A leucine near the start of a helix juts from the surface of our target, a response regulator receiver protein from Sphingomonadaceae. It belongs to a strip of hydrophobic side chains, with acidic residues along one edge and a loop along the other.

The target sequence: MRILCVDDDGLVLAVTADLLRELGHDVVEAGGGGRAAEIIAAAGPPIDMLVTDIHMPGGPDGLQLAEYARRQQPGLPVIYFSGLAHVVPRNVEGVVLSKLCSLGQLQQAIEAMH

The starting design, a 67-residue minibinder: SEALERLRRRFKRLMRRHPPENLEEFERLFELLVGAYFPDISPELREELYRIFERYFEEFKRERRGQ

Every structure and every effect on binding described here comes from computation rather than experiment. Each round makes substitutions in the working design, meaning the best binder so far.

## Round 1: The loop proline

Could P39L weaken the interaction with the target? Yes, the prediction is far weaker binding. P39 sits in the loop after the binder's second helix and rests against target S102. With leucine there, the binder has no reliably modelled position on the target. Proline restricts the backbone, so it may hold this loop in a useful shape.

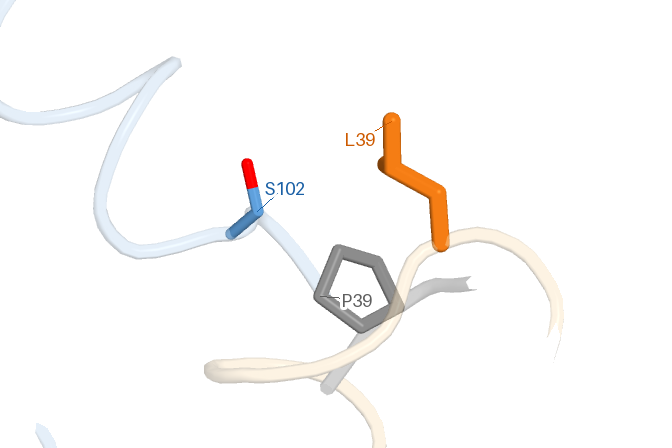
P39L beside target S102, with the old side chain in gray, the new one in orange and the target in blue. In every panel, a dashed line is a polar contact in that particular model; the text goes by what most predictions agree on, which may be fewer bonds.

## Round 2: Helix 2 and its loop

Do L32I and P39K make this a better binder? No, a much worse one is predicted. L32, on helix 2, normally nestles among target L11, V12, V15 and L100, but this variant cannot be placed with confidence. Isoleucine branches close to the backbone and may fit poorly, though losing the proline again could be explanation enough.

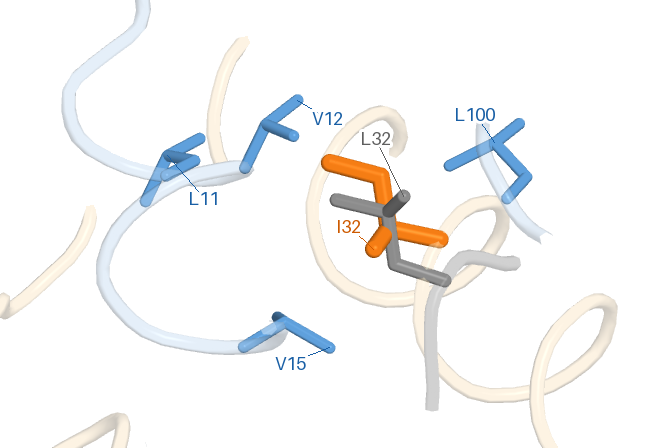
L32I with target L11, V12, V15 and L100.

## Round 3: Arginine to proline

If only improvements are worth keeping, does R28P qualify? It doesn't; computed binding drops sharply. R28 forms a salt bridge with target D9 and leans on target L11. Proline removes the charge and cannot donate a backbone hydrogen bond within helix 2. A distorted helix could explain why no convincing complex emerges.

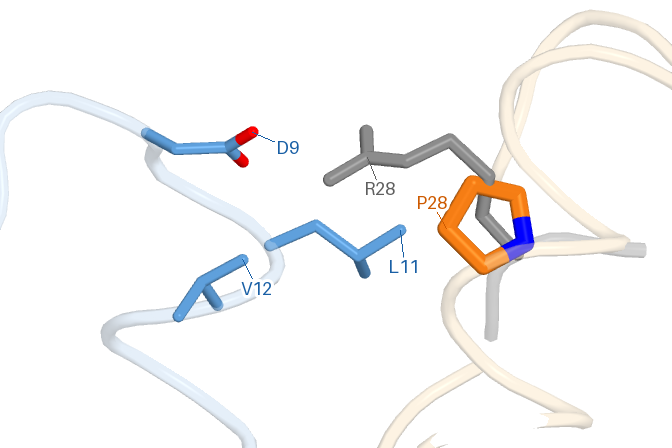
R28P with target D9, L11 and V12.

## Round 4: An isomer at 33

Could L33I weaken binding? Unlikely; it is predicted to stay similar. Either side chain at this helix 2 position only grazes target V15, so little seems to depend on the branching. Binder L29 loses touch with target L11 at no apparent cost. The starting sequence remains the working design.

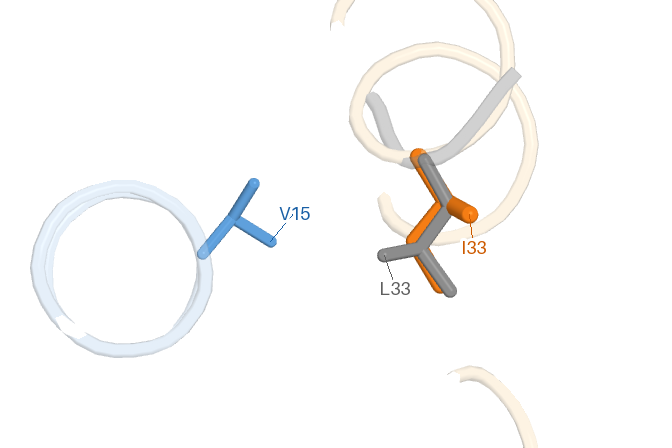
L33I beside target V15.

## Round 5: Two aromatic rings

Do L14F and L32W improve the binder? No, it comes out far worse in the model, with no dependable binding arrangement. L14, on helix 1, lies against target A14, while L32 already meets the hydrophobic strip. The rings may be too bulky for these spaces, although neither can be blamed individually.

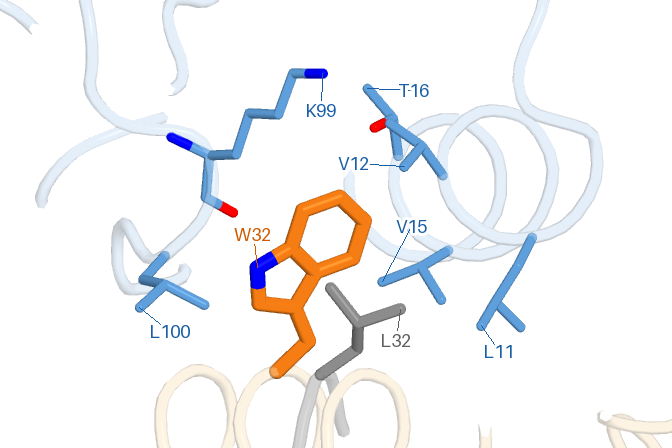
L32W with target L11, V12, V15, T16, K99 and L100.

## Round 6: Lysine and methionine

Do R17K and L32M earn a place? They do; predicted binding goes up, and both enter the working design.

On helix 1, K17 keeps arginine's salt bridge to target E29, remains near the like-charged target R21, and adds contact with target A14. M32 settles on target V12 and V15 while letting go of L11 and L100, and binder H18 picks up target L11. Flexible, unbranched methionine may adapt well to the strip, but the gain belongs to the pair.

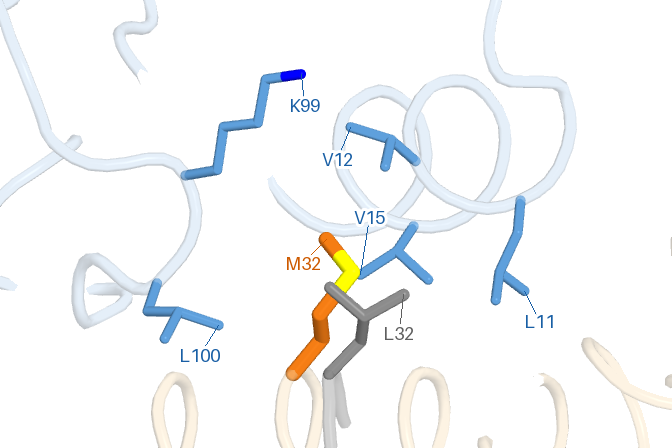
L32M with target L11, V12, V15, K99 and L100.

## Round 7: Positions 18 and 36

Could H18S and A36I loosen the complex? Yes, severely, according to the prediction, which leaves the binder's placement uncertain. H18, in the loop after helix 1, touches target G10 and L11 and hydrogen bonds to the latter's backbone. A36, on helix 2, meets target L19 and forms a backbone-to-backbone hydrogen bond with target L103. Serine may be too short to replace histidine, and isoleucine too large for such a close approach.

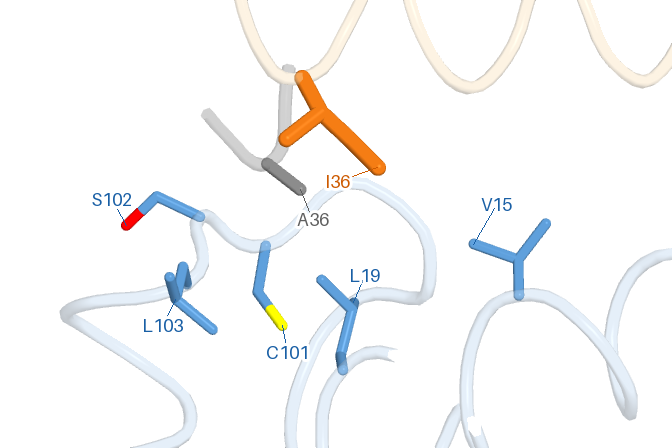
A36I with target V15, L19, C101, S102 and L103.

## Round 8: Histidine and asparagine

Do R10H and P39N make a better binder? No, a worse one is expected. R10, on helix 1, forms salt bridges with target D18 and E22. H10 instead lies against target D18 and L19, while binder R6, R13 and K17 form new bridges to those acids. Meanwhile, N39 scarcely reaches target S102, and binder Y37 slips off target L19. The losses around the loop may outweigh the new charge pairs.

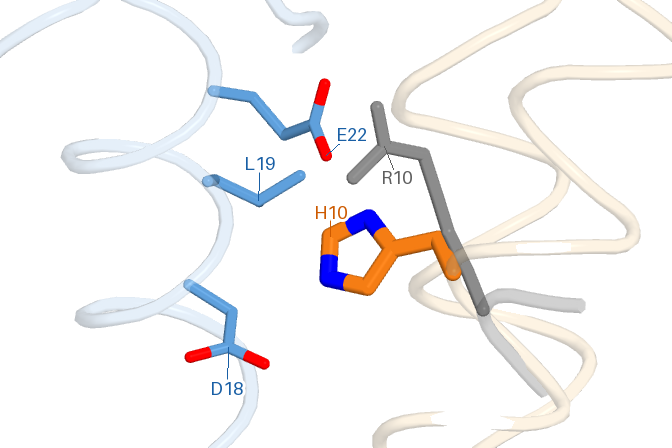
R10H with target D18, L19 and E22.

## Round 9: Positions 28 and 36

Do R28K and A36W qualify as an improvement? They don't; modelled binding falls steeply, and no trustworthy complex is found. Lysine preserves the charge that R28 offers target D9. Tryptophan is the likelier culprit, since it puts a double ring where A36 sits close to target L19 and L103, but this round does not separate the two.

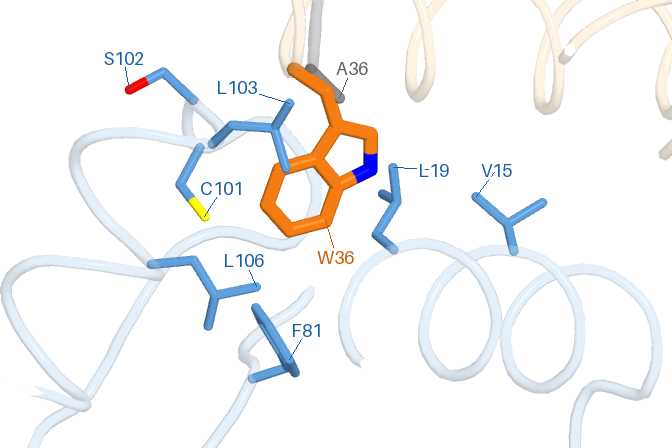
A36W with target V15, L19, F81, C101, S102, L103 and L106.

## Round 10: Either side of M32

Could E31R and L33F weaken the interaction? Yes, they are predicted to. On helix 2, E31 just brushes target L100 and L33 brushes target V15, and neither replacement keeps a lasting contact. Such small losses don't really explain the decline.

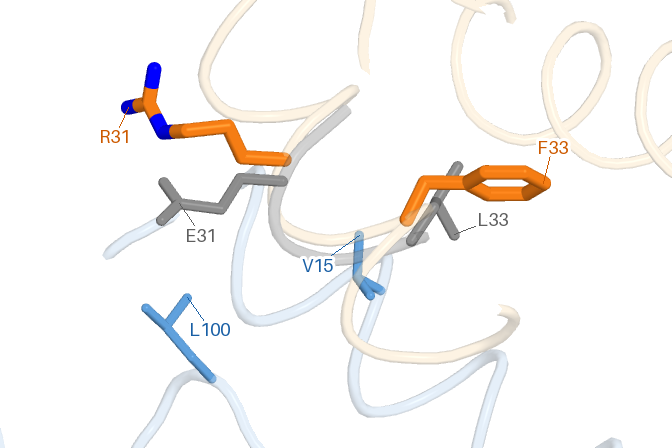
E31R and L33F with target V15 and L100.

## Round 11: Methionine at 10

Does R10M make this a better binder? Yes, the model says it does, and M10 joins the working design.

Methionine gives up the salt bridges to target D18 and E22 and lies against both residues and target L19. The acids find other partners, as in round 8: binder R6 and R13 pair with E22, and binder K17 with D18. Here the substitution stands alone and earns the credit. A nonpolar side chain seems to add packing while its neighbours take care of the charges.

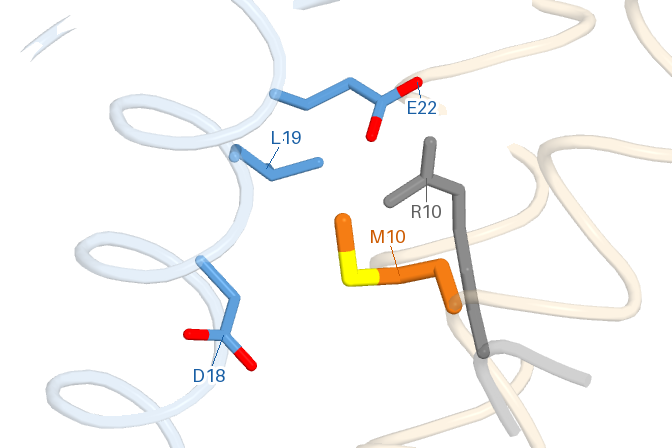
R10M with target D18, L19 and E22.

## Round 12: Leucine and alanine

Are R28L and G35A worth keeping? They are; computed binding rises, and both are carried forward.

L28 forfeits the salt bridge to target D9 and the contact with L11, and only skims target V12. A35 rests on target L100, where glycine had merely brushed target C101 and S102. Binder M32 regains target L100, binder E25 replaces L29 against target L11, and M10 leaves target L19. Alanine adds a methyl group, and both residues suit a helix, so better packing or a steadier helix 2 may be responsible.

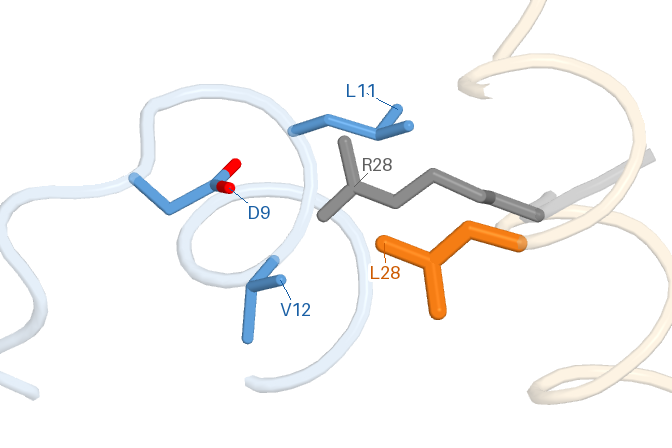
R28L with target D9, L11 and V12.

## Round 13: Along helix 1

Could A3G and L14I hurt binding? Unlikely; the prediction hardly moves, and the working design stays as it is. Position 3 makes no sustained contact either way. I14 covers target A14, V15 and D18 just as leucine does, suggesting that either isomer fits. A new hydrogen bond from binder Y37 to target E22 brings no evident gain.

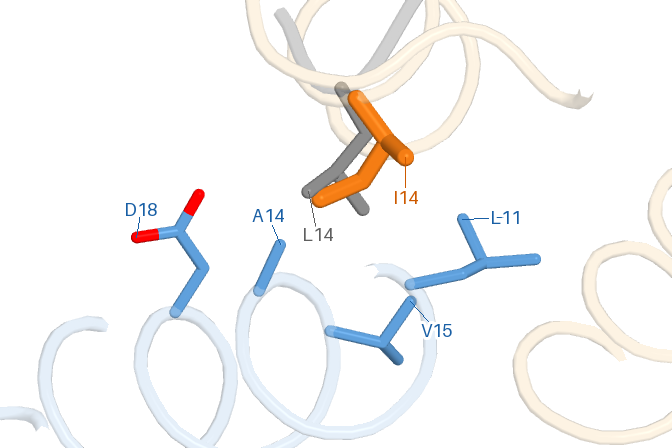
L14I with target L11, A14, V15 and D18.

## Round 14: Positions 31 and 61

Do E31D and K61M improve the binder? No, it is predicted to be about the same, so neither is kept. The shorter aspartate retains only a glancing touch of target L100, where E31 now rests, which suggests that this contact matters little. Position 61, on helix 3, stays out of the interface.

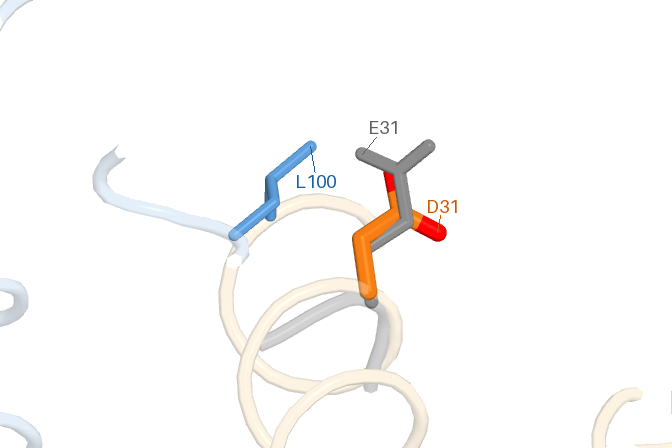
E31D beside target L100.

## Round 15: The first loop

Do H18L and P20E make the cut? They don't; expected binding goes down. H18 now touches target G10, L11 and A14 and hydrogen bonds to the G10 backbone. Leucine's side chain cannot make that bond and keeps only L11. Binder M10, L28 and L29 gain hydrophobic contacts, but M32 loses target L100 and Y37 loses target L19. Position 20 has no stable contact either way, though removing its proline could loosen the loop.

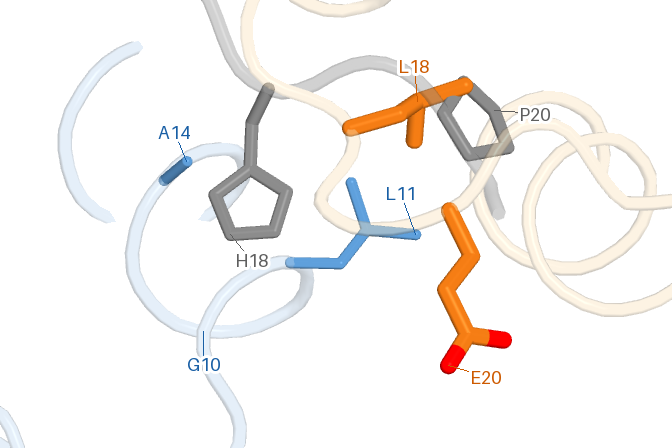
H18L and P20E with target G10, L11 and A14.

## Round 16: Positions 27 and 56

Could E27D and Y56R weaken the interaction? Unlikely; modelled binding stays similar. Neither position 27 on helix 2 nor position 56 on helix 3 engages the target before or after, which probably explains the indifference. The working design is unchanged.

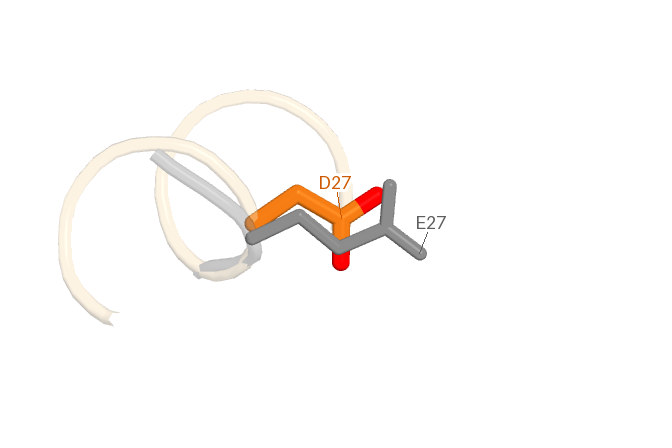
E27D, with no target residue near enough to draw.

## Round 17: Methionine at 36

Does A36M make a better binder? No, a far worse one is predicted. M36 retains the contact with target L19 and the backbone hydrogen bond to target L103, and even adds target C101 and S102. The contacts alone don't explain the loss. Crowding is a reasonable inference, since the variants with isoleucine and tryptophan here also fare badly, and this time no second substitution shares the blame.

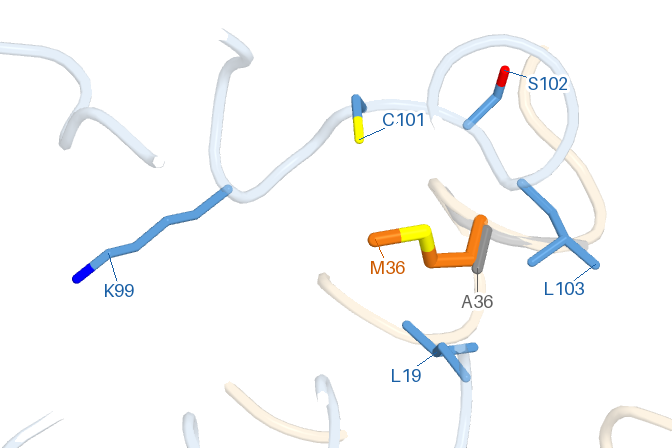
A36M with target L19, K99, C101, S102 and L103.

## Round 18: A charge reversal

Does R51E qualify as a gain? It doesn't; predicted binding is flat, and arginine stays. Neither side chain at this helix 3 position holds a contact with the target, so its charge appears to matter little.

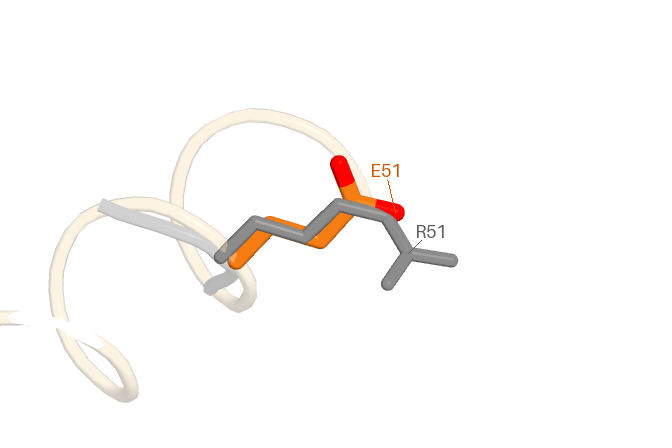
R51E, with no target residue close enough to show.

## The resulting design

The best design is the one from round 12. It carries R10M, R17K, R28L, L32M and G35A, and is predicted to bind far better than the start, with a confidently modelled interface.

Its sequence: SEALERLRRMFKRLMRKHPPENLEEFELLFEMLVAAYFPDISPELREELYRIFERYFEEFKRERRGQ

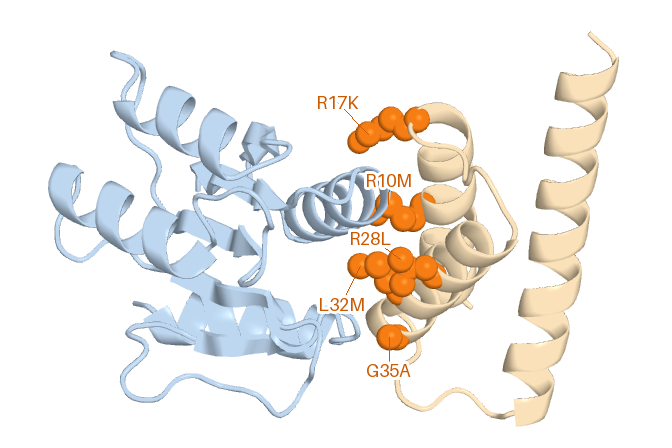
The final complex, with the target in pale blue, the binder in pale orange and the substituted side chains as orange spheres.

## What this target wants

The predictions favor medium-sized nonpolar side chains along the target's hydrophobic strip: leucine or isoleucine at binder position 14, against target A14 and V15, and methionine at 32, against target V12, V15 and L100. Binder Y37, never varied, covers target L19 and L103. The variant with aromatic rings at both 14 and 32 fares badly.

Near the target's loop, they favor compact residues. Binder A35 meets target L100, A36 hydrogen bonds through its backbone to target L103, and P39 rests on target S102. Every variant that enlarges 36 or replaces P39 or H18 is predicted to bind less well, although only A36M and P39L test this singly. At 18, histidine offers both packing and a hydrogen bond to the target's backbone.

At the acidic edge, the preferred arrangement is methionine at binder position 10, with positive R6, R13 and K17 around it to pair with target D18 and E22. The salt bridge from binder position 28 appears dispensable, but proline there is best avoided. The substitutions tried away from the interface, including those on helix 3, offer no predicted gain.